# Fitting a nanobody to a Nitrosotenuis acetyltransferase

How does a binder satisfy a surface where greasy side chains lie among charged ones? This site on a GCN5-related N-acetyltransferase from Nitrosotenuis spans helices, strands and loops, and mixes leucines, isoleucines and valines with lysines, an arginine and acidic residues. Covering hydrocarbon is generally favorable, but polar groups that lose their water need new partners.

The target sequence is: MNAILELLVELGRPAPANKSEKIRFEKMIVAYISNKDKMLLVARENSKIVGLVSIVLMDRLNQVGKEMYIPELIVSSKYRGRGVGRKLVNQCVKIAKSNNCFRIRLESGYARTSSHKFYKKLGFEDYALTFKKILG

The starting binder, a nanobody of 118 residues, is: QVQLVETGGGLVQPGGSLKLSCAASGSTIRDYNMGWYRQAPGKQRELVATMIGNEIIISEDSVKGRFTISRDNAKNTVYLQMNSLKPEDTAVYYCNARNLRRLSVQYWGQGTQVTVSS

The predicted pose of the binder on its target:
Amino acid sequence: MNAILELLVELGRPAPANKSEKIRFEKMIVAYISNKDKMLLVARENSKIVGLVSIVLMDRLNQVGKEMYIPELIVSSKYRGRGVGRKLVNQCVKIAKSNNCFRIRLESGYARTSSHKFYKKLGFEDYALTFKKILG
Amino acid sequence: QVQLVETGGGLVQPGGSLKLSCAASGSTIRDYNMGWYRQAPGKQRELVATMIGNEIIISEDSVKGRFTISRDNAKNTVYLQMNSLKPEDTAVYYCNARNLRRLSVQYWGQGTQVTVSS
């Protein structure tokens, strides 16, 4: 559990401010892995968790099959360049095919240029703009 | 089609130990994320411990360090070793198998009662 929380912080998710918030974040992860339309995959090197990918399967109106959305993909900075990210994405492709997904979709911020090159090398395309509105 | 049968529940005094077993048939447990859930009367089913790939995840602080999930692929069986049992651990314990590739494919056992009482 702690290794998963640390990777999420490295990705840019909030760190828990206290024990109560840590328990809340752990329960969010438990709810995620218990959801029938969601999955969390981990990658290991020498018994350490060094990467993770989260998966959501969604319906789209009038589309045959599901869309796989990847909200989080992170490889520990200490273990980058070893093919860990490729292995995680290849597993996502296998899962997507096994669940009759018509595509895989994700977002990568404008500043993440190495990630953009990584995804393009794996057959993804930058096909649309993403918009957000912060609700305060 | 996977069938899961839990055994090893029973009545135990506080501080005691039990080892639950979940025997699987119809497929190899290697193709599944195996886990243990529990449900106390009047409460929702909650995750106790699960394996994601070969990783052990324990969801509740109250069982951390006391409960250990393990597997024996040769016997197609997953275990929950429960030590230092408390009255709060009283529940029906369920085995769960969730397919590693097909997210909608999962199976539940019938459950085994664990009662911790003086």

Numbering runs sequentially along each chain and follows no antibody scheme. At each step, a script makes changes to the baseline, meaning the best design so far. All structures and shifts in binding here are computed predictions, not measurements.

## 1. Asn54→Gln/Arg102→Asp

Binder Asn54, in CDR2, grazes target Arg44, while Arg102, in CDR3, rests against target Ser98. Predicted binding strength for this variant is lower than for the baseline.

The variant cannot be placed reliably on the target, so its contacts are unknown. Charge reversal is the more drastic change, but either could be responsible, and neither is kept.

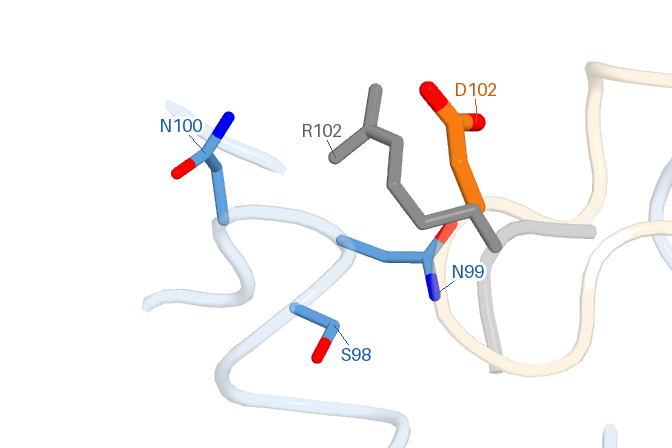
Arg102→Asp near target Ser98, Asn99 and Asn100, with the old side chain gray, the new one orange and target residues blue. In every panel, a dashed line is a polar contact in that particular model; a bond that most other predictions lack is treated as absent in the text.

## 2. Leu100→Ile/Leu103→Thr

In CDR3, Leu100 brushes target Met39 and Ile95. Binder Leu103 lies against target Asp37, Lys38, Met39 and Leu57, and its backbone hydrogen-bonds to target Asn99. With these changes, modelled binding suffers.

No dependable binding arrangement emerges. A short, polar threonine plausibly covers that patch poorly, although the isoleucine may contribute to the loss.

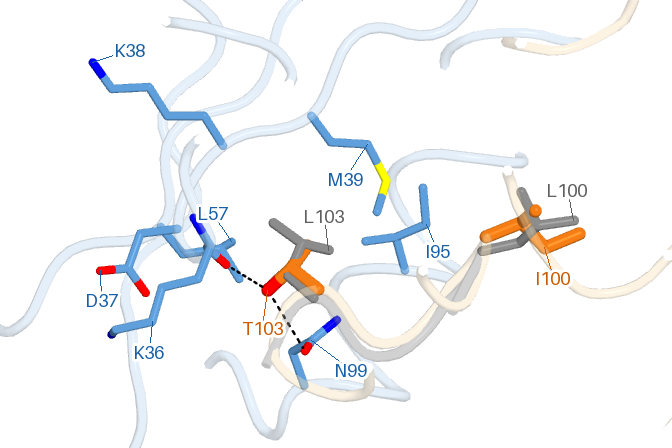
Leu100→Ile/Leu103→Thr, with target Lys36 through Met39, Leu57, Ile95 and Asn99.

## 3. Arg98→Tyr

Arg98 of CDR3 hydrogen-bonds to the target backbone at Ile33, Asn35, Lys36 and Lys38, and also leans on Lys36. The computed interaction loses strength against the baseline.

The variant's position is uncertain. Arginine can donate hydrogen bonds in several directions where this target helix gives way to a loop, a pattern that tyrosine's hydroxyl probably cannot reproduce.

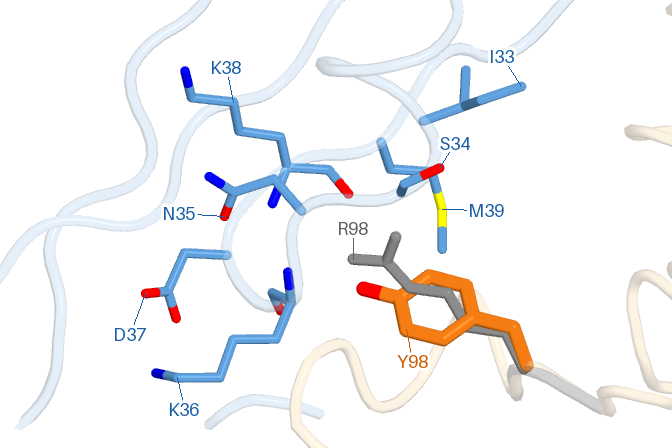
Arg98→Tyr laid onto the baseline's pose, beside target Ile33 through Met39.

## 4. Arg98→Leu

The same binder arginine, with its bonds to the target backbone, now becomes leucine. We'd expect binding to be weaker than the baseline's.

Again there is no trustworthy pose. Leucine can mimic arginine's hydrocarbon stem, but its side chain donates no hydrogen bonds, which suggests that packing alone is insufficient here.

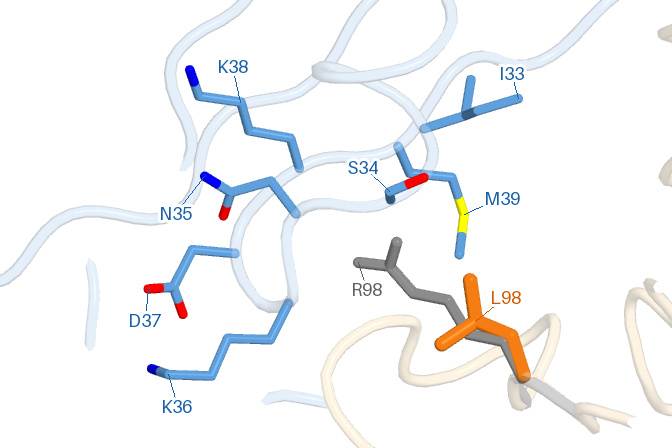
Arg98→Leu superimposed on the baseline's pose, with target Ile33 through Met39.

## 5. Gly53→Gln

Gly53, in CDR2, has no lasting contact with the target. When glutamine is introduced, predicted binding is greatly improved, and this variant becomes the baseline.

Gln53 settles against target Leu41 and hydrogen-bonds to the backbone of target Val42. Its length and amide tip seem well suited to reaching this strand. The neighbors adjust too: binder Ile56 now meets target Val42 and Arg44, and binder Ile58 meets target Met1. Packing is lost between binder Glu55 and target Ile49, and between binder Ser59 and target Val30. The gain may therefore reflect a reseating of the whole segment.

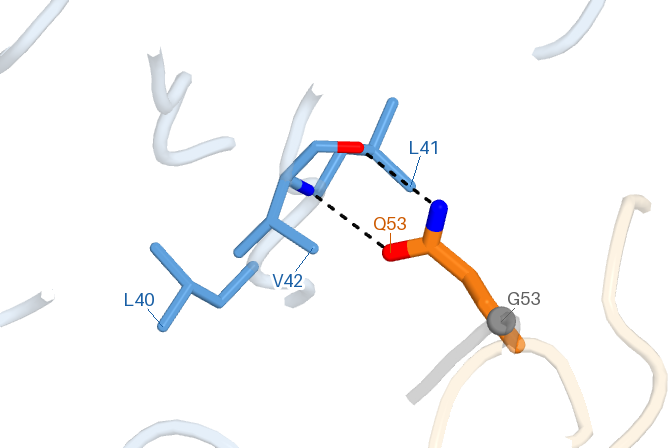
Gly53→Gln beside target Leu40, Leu41 and Val42.

## 6. Ile52→Val/Arg101→Ser

Ile52 of CDR2 sits against target Ile33. Arg101 of CDR3 lies along the similarly charged target Lys94, with its backbone bonded to target Asn99. In the prediction, binding strength seems lower than for the baseline.

Val52 only skims target Leu40 and Val42, while Ser101 keeps just the backbone bond. Binder Tyr37 gains a hydrogen bond to target Ser34, but binder Ile58 leaves target Met1. Lost packing probably outweighs any relief from charge repulsion, though the changes cannot be judged separately.

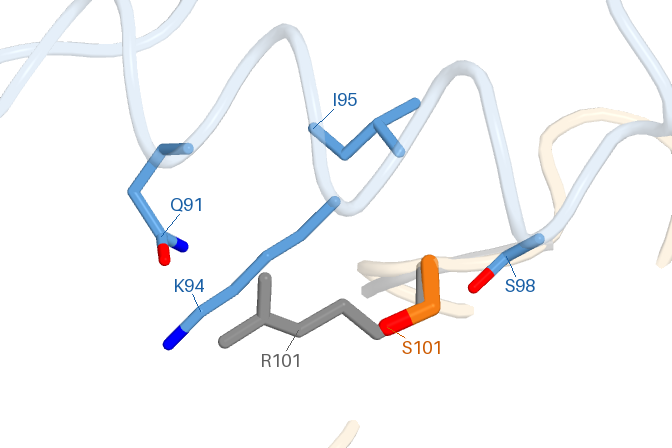
Arg101→Ser with target Gln91, Lys94, Ile95 and Ser98.

## 7. Thr50→Asn

Thr50, in CDR2, makes glancing contact with target Ile33. With asparagine there, computed binding suffers badly.

Asn50 actually sits more fully against Ile33, so added contact is no guarantee of benefit. One possible cost is stripping water from an amide beside a hydrocarbon that offers no hydrogen bond in return.

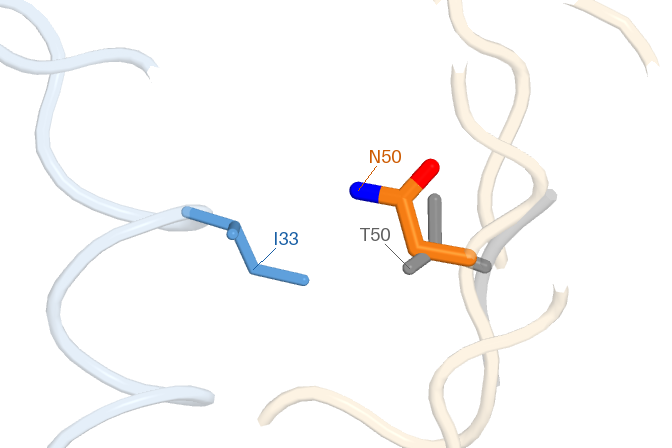
Thr50→Asn next to target Ile33.

## 8. Gln106→Gly

Gln106, in CDR3, only just reaches target Lys36. The modelled interaction loses a great deal of strength against the baseline.

Gly106 makes no persistent contact, and packing disappears between binder Glu55 and target Arg44 and between binder Ile58 and target Met1. The local contact hardly explains so large a loss; glycine may loosen the loop.

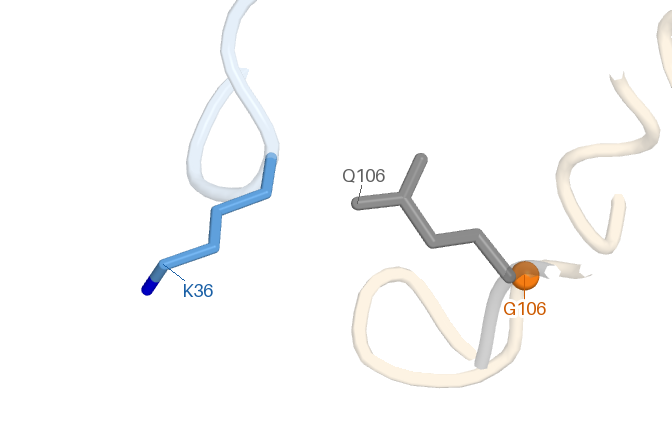
Gln106→Gly near target Lys36.

## 9. Asn99→Tyr

The binder's own Asn99, in CDR3, lightly touches target Met39. We'd expect this variant to bind far more weakly than the baseline.

It has no reliable placement, so contacts offer no explanation. A bulky ring might disturb the loop that presents neighboring binder Arg98.

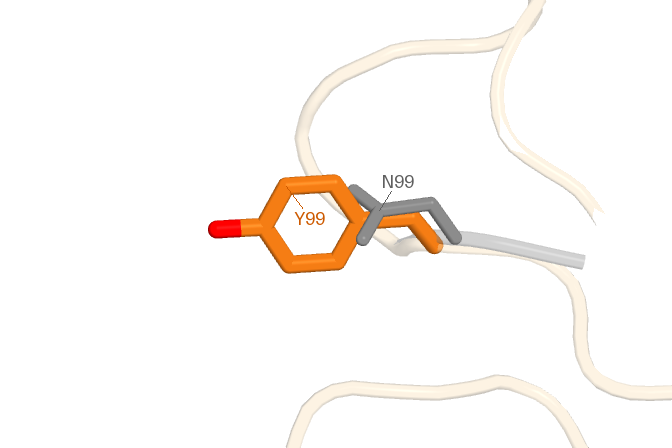
Asn99→Tyr, with no target residue close enough to be drawn.

## 10. Arg98→Ser

In the current baseline, binder Arg98 bonds to the backbone of target Ile33, Asn35 and Lys36, and rests on Lys36. When serine is introduced, predicted binding is severely weakened.

Ser98 holds no stable contact with the target. Although polar, it is presumably too short, and like tyrosine and leucine it lacks arginine's array of donors.

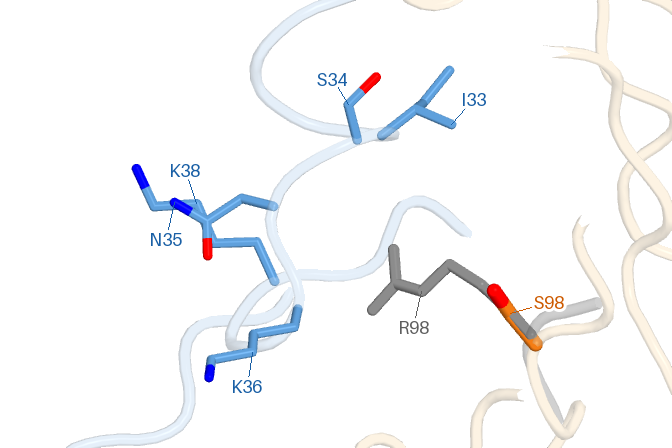
Arg98→Ser with target Ile33 through Lys36 and Lys38.

## 11. Glu55→His

Glu55, in CDR2, lies against target Arg44 and forms a salt bridge with it. Computed binding strength seems about level with the baseline, which keeps its glutamate.

His55 preserves the packing without the salt bridge, and binder Tyr37 comes to rest on target Ser34. The charge pair thus appears replaceable, at least when other contacts can compensate.

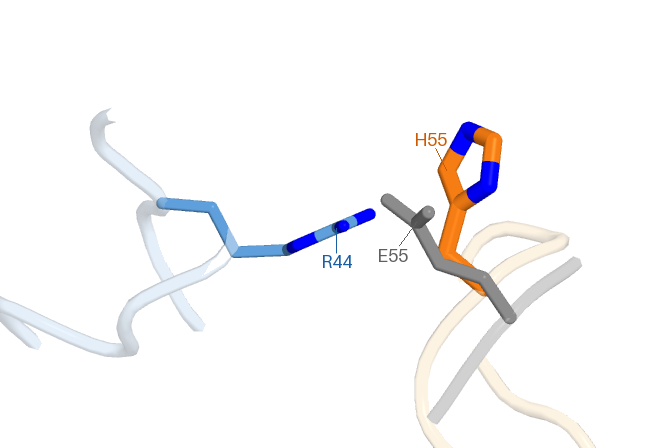
Glu55→His beside target Arg44.

## 12. Ile52→Ser

Binder Ile52, which contacts target Ile33, now changes on its own. With serine, predicted binding suffers heavily.

No convincing pose is found. This position probably needs hydrophobic bulk, either to cover the target or to support CDR2. That reading also fits the valine variant in step 6.

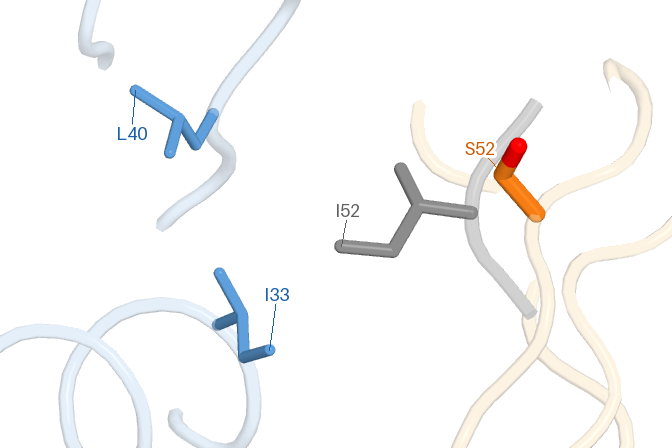
Ile52→Ser laid onto the baseline's pose, near target Ile33 and Leu40.

## 13. Ile52→Val/Arg98→Trp

Both binder residues engage target Ile33: Ile52 through packing, and Arg98 through hydrogen bonds to the backbone there and in the adjoining loop. The modelled interaction loses much of the baseline's strength.

The variant's contacts cannot be established. A rigid tryptophan is unlikely to replace arginine's bonding pattern, but the accompanying valine may share the blame.

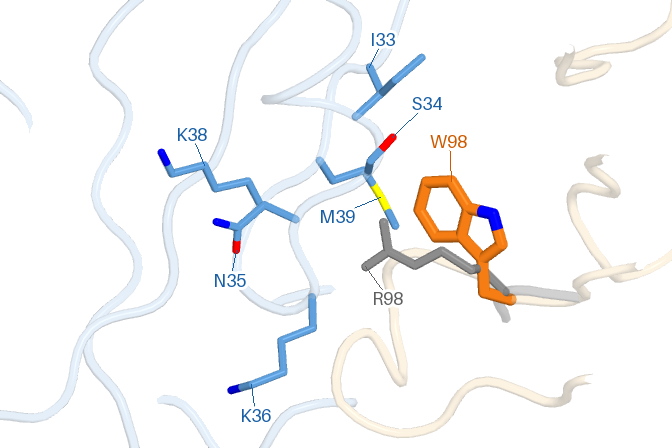
Arg98→Trp overlaid on the baseline's pose, with target Ile33 through Lys36, Lys38 and Met39.

## 14. Glu55→Asp/Arg101→Leu

Binder Glu55 pairs with and leans on target Arg44, while binder Arg101 holds its positive charge close to target Lys94. We'd expect this variant to bind more strongly than the baseline, and both changes are carried forward.

Asp55 retains the salt bridge without the packing. Leu101 keeps both the contact with Lys94 and the backbone bond to target Asn99, and binder Tyr37 gains packing against target Ser34. Leucine plausibly removes repulsion while still covering lysine's hydrocarbon stem, which serine did not do in step 6. Neither change is tested alone, however, so the credit belongs to the pair.

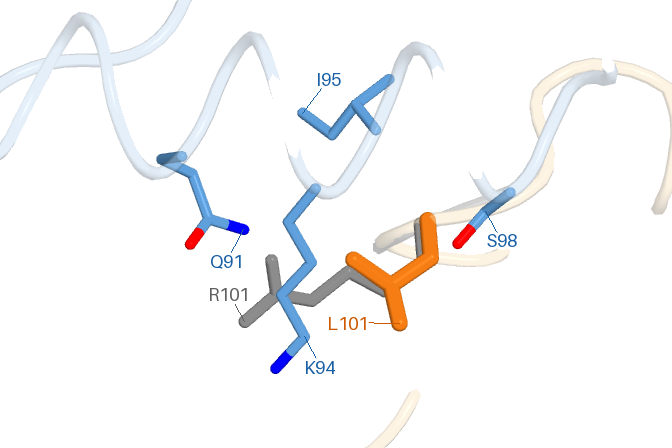
Arg101→Leu with target Gln91, Lys94, Ile95 and Ser98.

## 15. Ser104→Tyr

Ser104, in CDR3, has only marginal contact with target Asn99. When tyrosine is introduced, predicted binding is improved, and the change is kept.

Tyr104 spreads across target Lys36, Asp37, Leu57 and Lys66, and hydrogen-bonds to Asp37. A broad ring with a polar tip seems to suit this mixed patch. That apparently outweighs losing the contact of binder Leu103 with Asp37 and a salt bridge between binder Lys64 and target Glu26.

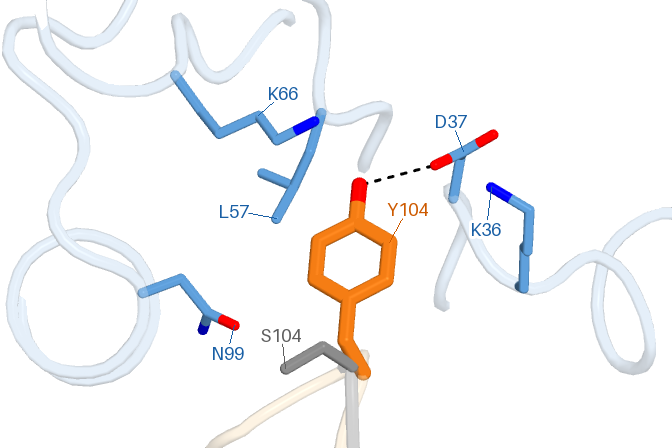
Ser104→Tyr among target Lys36, Asp37, Leu57, Lys66 and Asn99.

## The resulting design

The best design overall carries Gly53→Gln/Glu55→Asp/Arg101→Leu/Ser104→Tyr. It is predicted to bind far better than the start, and its interface is modelled with confidence.

Its sequence is: QVQLVETGGGLVQPGGSLKLSCAASGSTIRDYNMGWYRQAPGKQRELVATMIQNDIIISEDSVKGRFTISRDNAKNTVYLQMNSLKPEDTAVYYCNARNLLRLYVQYWGQGTQVTVSS

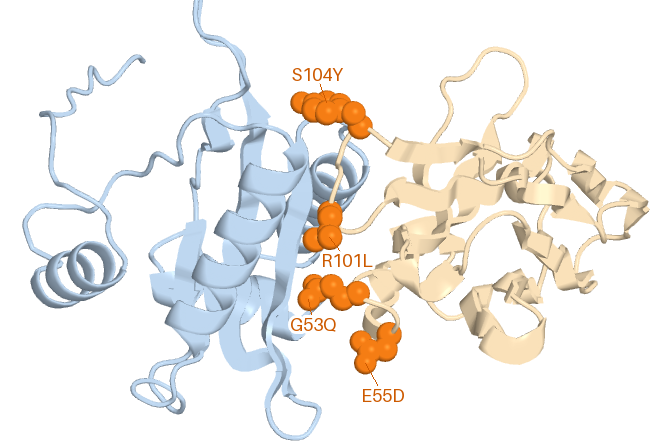
The final complex, with the target pale blue, the binder pale orange and side chains that differ from the start as orange spheres.

## What this target wants from a binder

In CDR3, the predictions favor arginine at 98 to bond with the target backbone between Ile33 and Lys38, and tyrosine at 104 to cover the patch around target Asp37. With evidence only from paired changes, they also favor leucine at 103 against target Met39 and Leu57, and leucine at 101 beside target Lys94. Both leucines bond through their backbones to target Asn99.

In CDR2, they favor glutamine at 53, reaching the target strand at Leu41 and Val42, with binder Ile56 and Ile58 supplying hydrophobic contact. Isoleucine is preferred at 52, perhaps partly as support, since binder Ile58 is the residue covering target Ile33 in the final model. Position 55 accommodates an acid or histidine opposite target Arg44.

The framework adds contacts that no step tests directly: binder Tyr37, Leu47, Glu60 and Asp61 meet target Ser34, Val30, Lys27 and Ile23, respectively, although Asp61 also sits near the like charge of target Glu26.

The predictions argue against replacing binder Arg98, shrinking Ile52, or introducing asparagine at 50, tyrosine at 99 or glycine at 106. Sparse contact does not make a position safe to change. The favored designs keep the existing backbone hydrogen bonds and add side chains that offer both packing and a suitable polar partner.